# Tuning a minibinder against the loops of YiiM

A loop tyrosine, with a tryptophan as its neighbor, marks this site on the MOSC domain-containing protein YiiM from Verrucomicrobiae. Nearby loops add phenylalanines, arginines and lysines, presenting an aromatic and positively charged surface to a helical minibinder of 90 residues. All structures and binding outcomes here are computed, not measured.

Target sequence: MQILHIYISPEHNYFGHHGQPPGESPAQEVETVECVAGKGLVGDRFFDFKEKYKGQVTFFAHEVYERLCEEFQAMGVSPSVFRRNIITKGVNLNDLVGEEFEIQGVRFKGTEECKPCYWMDQALAPGAEAAMKGNGGLRAQILRSGLLKRG

Starting binder: NELADETEHNLEQLVNIATDIKYTEDEEFYQELKKMAFPALDFLLKRFGDPELAELIEKLKNAKTKEDFAKYIKEFIKAGLRAEKAEEEQ

Folding the sequences together gives this model.
């Protein structure tokens, strides 16, 4: 498994996001992120959202992103439009639902498949929300804190 | 619990809507985000029946700036999370 992109969407980091067109996202790409057990990703909008929150971190498969972009001929769309934190390559994320797993010393519990964002058809193309069924990504809880890095 | 999952989903939608509202300068997109918020607001009001949520929905309907709208959504999210926690502790 590789981490291709790490995205956070900080509530208080609103600089430089004016007039964003469809196909773009206010998500900030970072090289590394601190994962805090029971809370989430430092700097993300869902950090410390509520106790036992099932979506402390989210994962999305780059392979699914590539397939959707090809299917809808959505050239130049960033993976950040899916509003997931960790873009992965070389793993079947659905196999991790209900499972504990470890990446770079950080331990996770896969909780459930992600639901599509309310804005998905506008962000990618009409029909994108429906096309994501069964491949929406993985929600997880953080069991052991640590640092995730692209690579 | 399917109801708890749907409650969480609506709260998450409001967080994302509030974030997008603060970032956008596009008036048409802002108006669409406002429209998208109300189904989630209405669901959560019916879910909990909390007078604080009802009061915040009236403030949201009457908000004159996107800053006020985003502020009231955040207040609503906090009140919704409190109502959810109080119910789980019963």
């Amino acid at each position: 498994m590789q981490i291709l992109h790490i995205y956070i969407s900080p509530e208080h980091n609103y600089f430089g996001h004016h007039g964003q067109p469809p196909g773009e996202s206010p998500a900030q790409e970072v090289e590394t992120v601190e994962c805090v057990a029971g809370k989430g990703l430092v700097g993300d909008r869902f950090f410390d959202f509520k106790e036992k929150y099932k979506g402390q971190v989210t994962f999305f498969a780059h392979e699914v992103y590539e397939r959707l972009c090809e299917e809808f001929q959505a050239m130049g769309v960033s993976p950040s439009v899916f509003r997931r934190n960790i873009i992965t390559k070389g793993v079947n994320l659905n196999d991790l639902v209900g499972e504990e797993f470890e990446i770079q010393g950080v331990r996770f519990k896969g909780t459930e498949e992600c639901k599509p964002c309310y804005w998905m058809d506008q962000a990618l193309a009409p029909g994108a929300e429906a096309a994501m069924k069964g491949n929406g990504g993985l929600r997880a809880q953080i069991l052991r804190s640590g640092l995730l890095k692209r690579g | 619990n399917e109801l708890a999952d749907e409650t969480e989903h609506n709260l998450e939608q409001l967080v994302n809507i509030a974030t997008d509202i603060k970032y956008t300068e596009d008036e048409e997109f802002y108006q669409e985000l406002k429209k998208m918020a109300f189904p989630a607001l209405d669901f959560l009001l019916k879910r909990f029946g909390d007078p604080e949520l009802a009061e915040l929905i009236e403030k949201l309907k009457n908000a004159k700036t996107k800053e006020d709208f985003a502020k009231y959504i955040k207040e609503f999210i906090k009140a919704g999370l409190r109502a959810e926690k109080a119910e789980e502790e019963q």

Each trial modifies the running best, initially the starting binder, and is compared with it.

## Helix 1, the following loop and helix 4

Trial 1 makes the L81F substitution in helix 4, which is predicted to reduce affinity for the target. Like leucine, the phenylalanine rests against target Phe49 and Lys50, but the binder shifts. Binder Glu25 leaves target His18, and binder Lys74 loses its salt bridge to target Glu11. The ring may be too bulky to fit without displacing the binder. Leu81 stays.

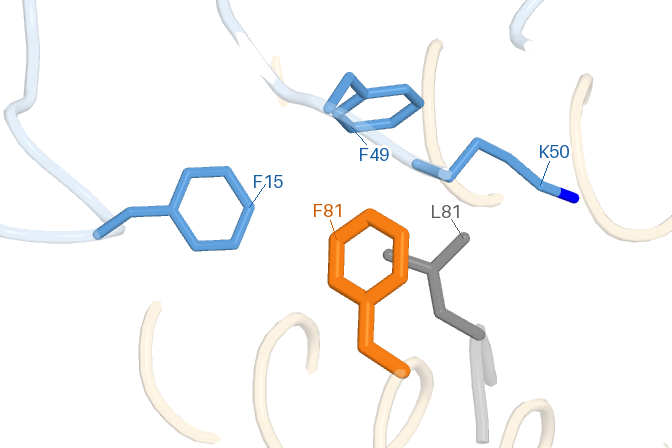
L81F beside target Phe15, Phe49 and Lys50, with the old side chain in gray, the new one in orange and target residues in blue. The close-ups each come from a single predicted structure, whose polar contacts are dashed; only those that persist from model to model count as bonds in the text.

Trial 2 places T19I in helix 1, and one would expect this variant to bind more tightly than the running best. Threonine only grazes target Arg45 and Arg83, whereas isoleucine lies against target Tyr14 and Arg45, probably offering a better nonpolar match. The binder shifts, bringing its Leu11 to target Phe49 and gaining backbone hydrogen bonds between its Asn16 and Ile17 and target Tyr118. The contacts lost in trial 1 disappear here too, so they seem dispensable. T19I is carried forward.

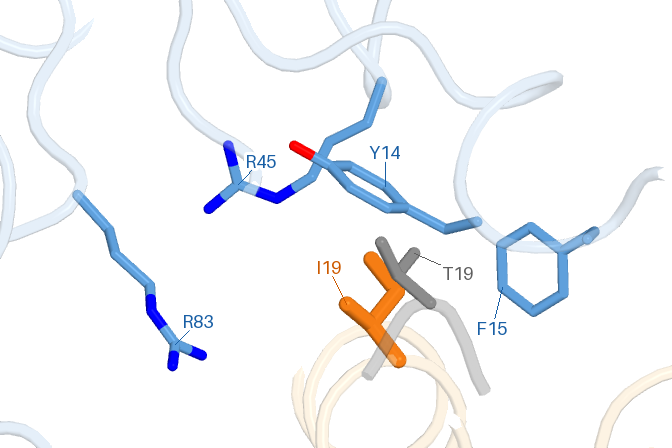
T19I with target Tyr14, Phe15, Arg45 and Arg83.

With D26V, in trial 3, the binder should bind far less avidly than the running best. Asp26, in the loop after helix 1, only brushes target Gln122, yet the variant cannot be placed reliably on the target. So slight a contact does not explain the loss; aspartate may instead help shape the binder's loop. Asp26 is retained.

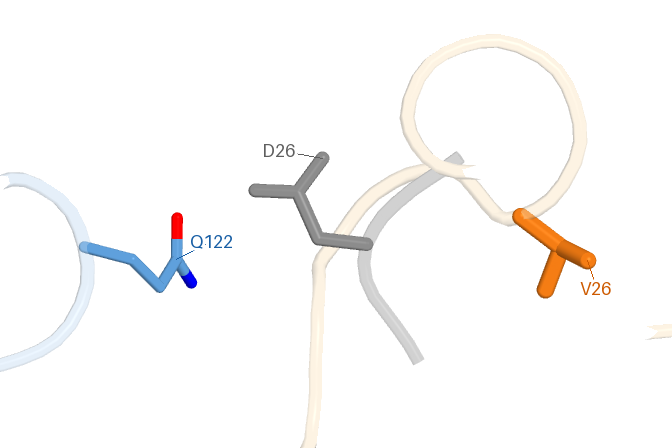
D26V near target Gln122, with the variant laid onto the earlier design's pose.

Trial 4 tests V15F in helix 1, and the modelled association is about as strong as in the running best. Valine sits against target Phe46 and Phe49, and phenylalanine also reaches target Tyr14 and Arg45. Meanwhile, binder Leu11 and Leu81 leave target Phe49, and binder Gln13 leaves target Tyr118. Gains and losses plausibly cancel, and Val15 stays.

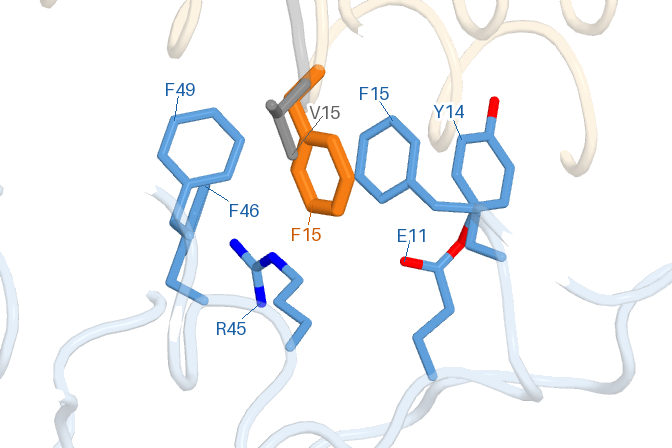
V15F among target Tyr14, Arg45, Phe46 and Phe49.

Computed for D5T, E8W and E25D together in trial 5: much weaker binding. In the running best, binder Asp5 pairs with target Lys54, while binder Glu8 forms salt bridges with target Lys50 and Arg139. Binder Glu25 merely skims target Pro22. The variant has no dependable binding geometry. Removing acids from a basic patch is a likely cause, although the substitutions are not separated. None is kept.

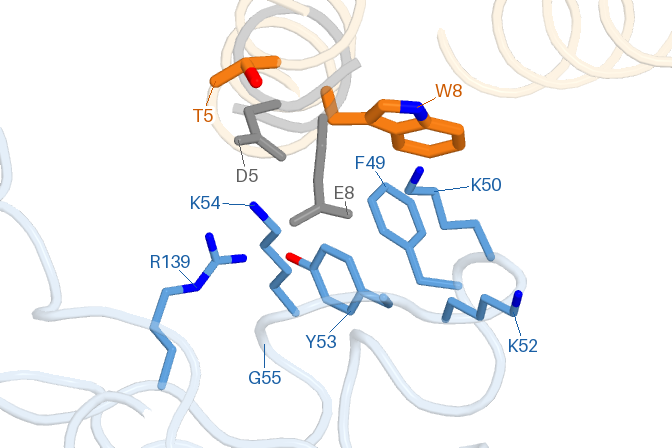
E8W and D5T with target Lys50, Tyr53, Lys54 and Arg139.

## Helix 2 and the interface rim

In trial 6, the A40R substitution in helix 2 enhances predicted affinity. Neither alanine nor arginine makes a lasting contact with the target, so the contacts do not explain the gain. An effect on the binder's own structure or charge is possible. A40R joins the running best.

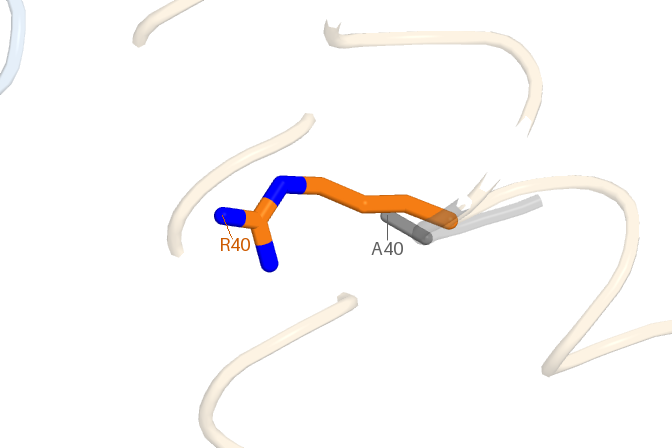
A40R, with no target residue close enough to be drawn.

Trial 7 introduces F29M, also in helix 2, and one would expect tighter binding than with the running best. Phenylalanine leans on target Gln122, while methionine meets target Trp119 in a shifted pose. Binder Gln13 gains a hydrogen bond to the backbone of target Tyr118, as the backbone hydrogen bonds from trial 2 disappear. The flexible methionine may fit the indole ring more readily than a rigid phenyl group does. F29M is adopted.

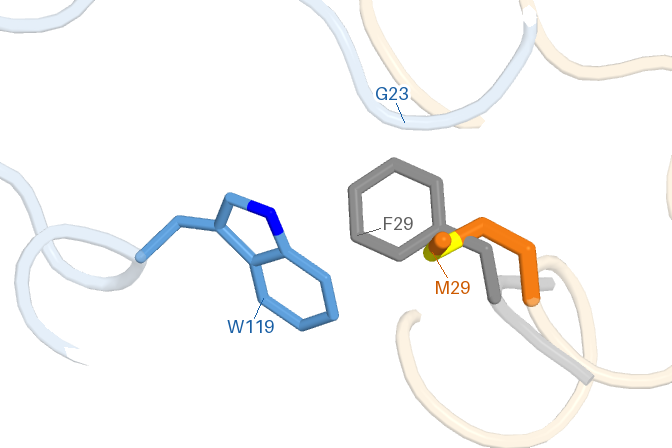
F29M with target Gly23 and Trp119, the old binder laid onto the new pose.

The binder with the loop substitution E25Q, in trial 8, should bind about as avidly as the running best. Glutamate has no stable partner, whereas the neutral glutamine touches target His18. Binder Tyr23 also reaches target Gly16, and binder Lys74 again pairs with target Glu11. These peripheral contacts seem to add little, and Glu25 stays.

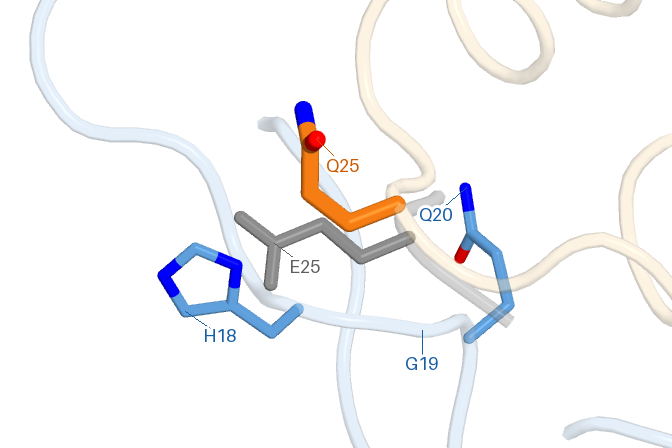
E25Q beside target His18, Gly19 and Gln20.

In the K74E variant of trial 9, predicted binding is about as strong as in the running best. This helix 4 lysine is only in glancing contact with target Glu11, and glutamate finds no regular partner. Binder Lys22 gains a hydrogen bond to the backbone of target Glu11. Tolerance of a charge reversal suggests that position 74 contributes little. The substitution is not kept.

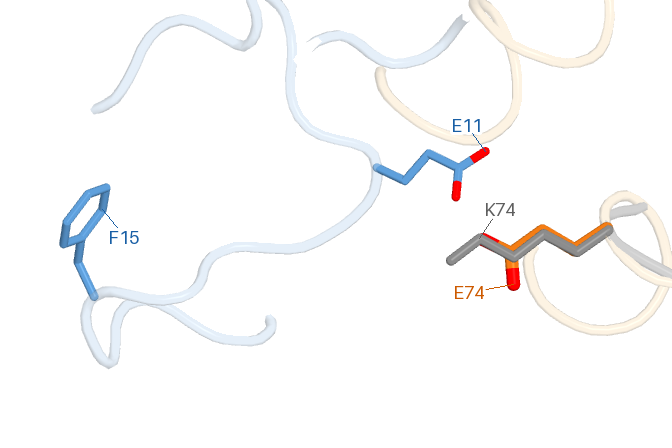
K74E near target Glu11 and Phe15.

## The polar face of helix 1 and its surroundings

Computed for D20W in trial 10: far weaker binding. Binder Asp20 forms a salt bridge with target Arg83 and a hydrogen bond with target Tyr118. Tryptophan gives up both and lies against target Arg83, Trp119 and Ala123, while binder Gln13 loses its hydrogen bond to the target backbone. Added surface apparently cannot replace a well-placed carboxylate. Asp20 remains.

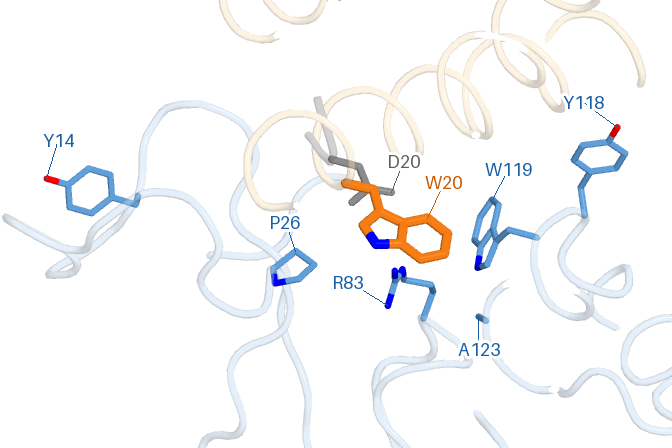
D20W with target Arg83, Tyr118, Trp119 and Ala123.

The E12I substitution of trial 11 is roughly neutral with respect to predicted affinity. Isoleucine preserves the glutamate's packing against target Phe46 and Tyr53, but drops its hydrogen bond to that tyrosine and its salt bridge to target Arg139. Binder Gln13 picks up target Cys117. Covering the aromatic rings may matter more here than charge does. The running best keeps Glu12.

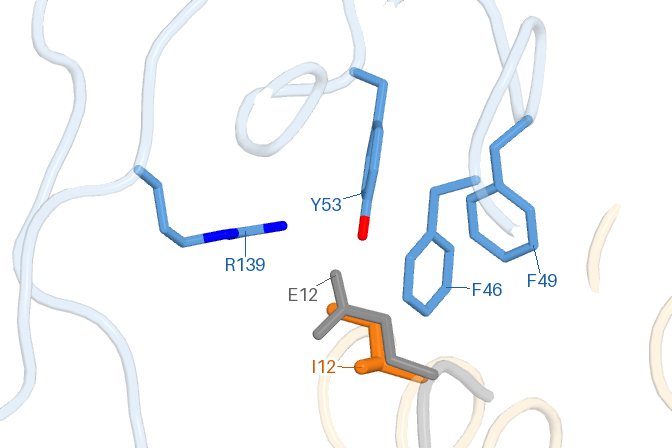
E12I with target Phe46, Phe49, Tyr53 and Arg139.

Trial 12 combines K22R, E25Q and I77V, and one would expect it to bind more tightly than the running best. Binder Lys22 and Glu25 have no consistent target contacts; now Arg22 grazes target His12 and Gln25 rests on target His17. In helix 4, Val77 settles against target Phe49, which isoleucine hardly reaches. E25Q alone is about neutral, hinting that its companions or the combination matter, but no single substitution can be credited. All three are carried forward.

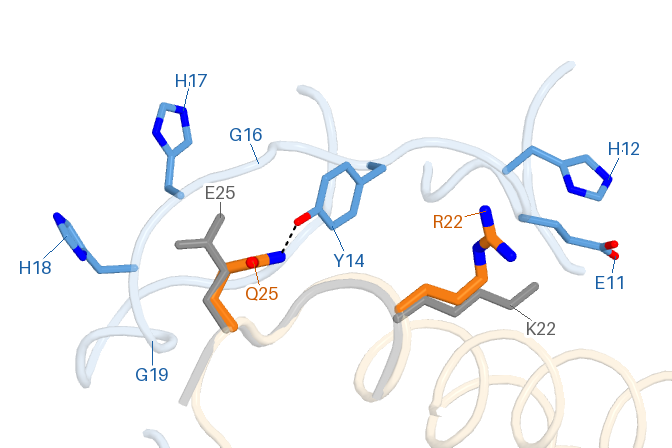
E25Q and K22R near target Glu11, His12, His17 and His18.

With N16D, Y23E and Q25D, in trial 13, the binder should bind about as avidly as the running best. Binder Asn16 hydrogen bonds to target Arg45, whereas Asp16 forms salt bridges with target Arg45 and Arg83 but leaves target Tyr118. Binder Glu23 trades much of the tyrosine's packing for contact with target His17 and a hydrogen bond to target Asn13. Binder position 25 switches from target His17 to a hydrogen bond with target His18. The cost of stripping water from the new charges may offset their interactions. The set is not retained.

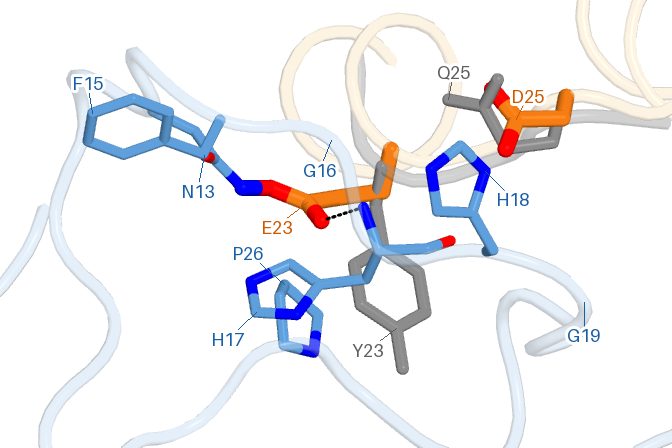
Y23E and Q25D with target Asn13, His17, His18 and Pro26.

## The Phe49 patch and the target's basic residues

Trial 14 makes V77L in helix 4, and the modelled association is weaker than in the running best. Valine contacts target Phe49, but leucine has no persistent contact with the target. As isoleucine also scarcely meets that ring, compact shape probably matters more here than hydrophobic bulk. Val77 stays.

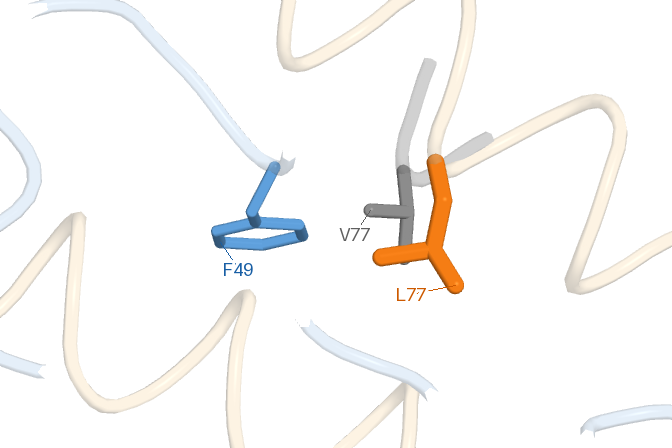
V77L beside target Phe49.

Computed for D5Y, K66F and K85R in trial 15: much weaker binding. The binder docks differently, and its position 5 exchanges a salt bridge with target Lys54 for packing against target Lys115 and Lys133. In helix 4, Arg85 does not preserve the lysine's salt bridge to target Glu51, and position 66 has no steady partner in either form. The lost charge pairs may help orient the binder, though individual effects are unresolved. None of the substitutions is kept.

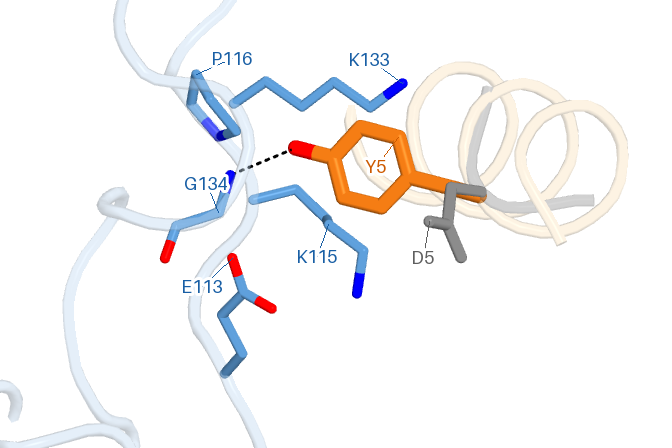
D5Y near target Lys115 and Lys133, with the old binder laid onto the new pose.

In trial 16, the D20S substitution in helix 1 reduces predicted affinity. Serine hydrogen bonds to target Arg83, but the salt bridge and the hydrogen bond to target Tyr118 are gone. Binder Gln13 also loses its hydrogen bond to that tyrosine's backbone. Since both a small and a large replacement fare worse, the carboxylate itself seems important, with serine perhaps preserving part of its role. Asp20 stays.

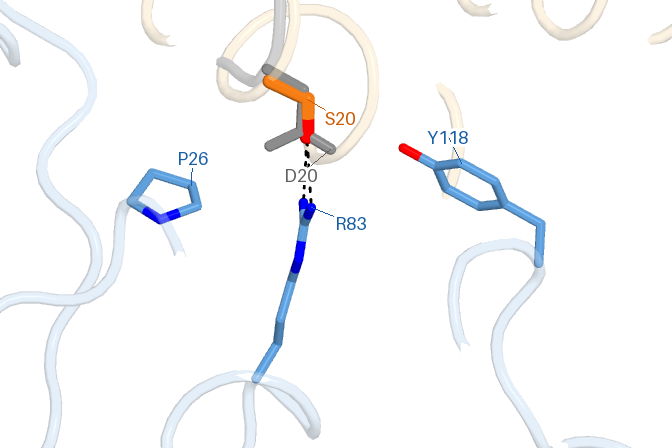
D20S with target Pro26, Arg83 and Tyr118.

The binder with E8M, L33P and L81R, in trial 17, should bind far less avidly than the running best. Beforehand, binder Glu8 pairs with target Lys50 and Arg139, binder Leu33 covers target Tyr118 and Trp119, and binder Leu81 meets target Phe49 and Lys50. No trustworthy complex emerges for the variant. Methionine removes a charge, proline can break helix 2, and arginine puts positive charge near a target lysine. Any of these could contribute, and all are discarded.

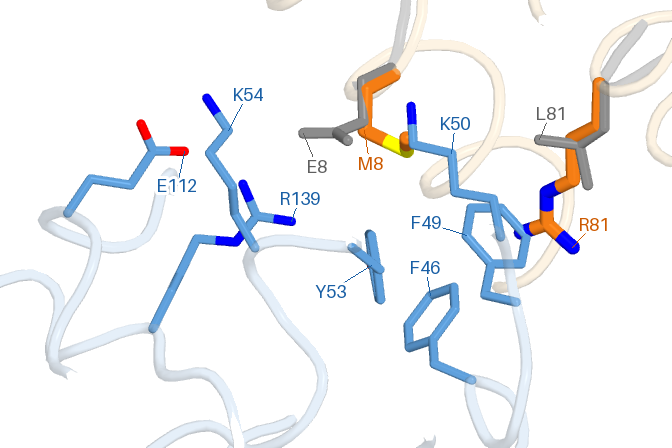
E8M and L81R near target Phe49, Lys50 and Arg139, with the variant laid onto the earlier design's pose.

## The interface as a whole

The overall best is the design from trial 12, which carries T19I, K22R, E25Q, F29M, A40R and I77V. It is predicted to bind far better than the starting binder, and its interface is modelled with confidence.

Final binder: NELADETEHNLEQLVNIAIDIRYTQDEEMYQELKKMAFPRLDFLLKRFGDPELAELIEKLKNAKTKEDFAKYIKEFVKAGLRAEKAEEEQ

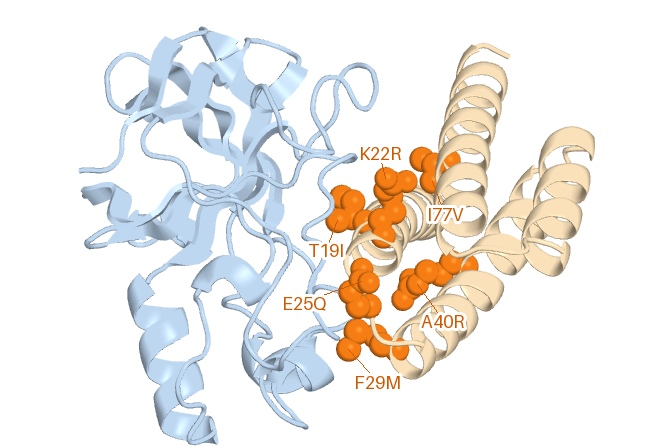
The final complex, with the target in pale blue, the binder in pale orange and side chains that differ from the start as orange spheres.

The predictions favor an interface carried by binder helix 1, with acids facing the target's basic residues. The clearest case is binder Asp20, which engages target Arg83 and Tyr118. Binder Asp5 and Glu8 also appear useful opposite target Lys54, Lys50 and Arg139, though that evidence comes only from combined substitutions.

Around these charges, the predictions favor nonpolar side chains of moderate size: binder Ile19 against target Arg45, binder Met29 against target Trp119, and binder Val77 and Leu81 against target Phe49. Binder Leu33 and Met36 complete the cover over target Tyr118 and Trp119. Binder positions 12, 15, 25 and 74 tolerate the single substitutions tried, and Arg40 is favored without an evident contact.

The changes to avoid in the binder are removing the carboxylate at 20, enlarging Val77 to leucine or Leu81 to phenylalanine, replacing loop Asp26 with valine and, on general grounds, putting proline in a contact helix. New contacts alone do not ensure better predicted binding, especially when they displace existing ones.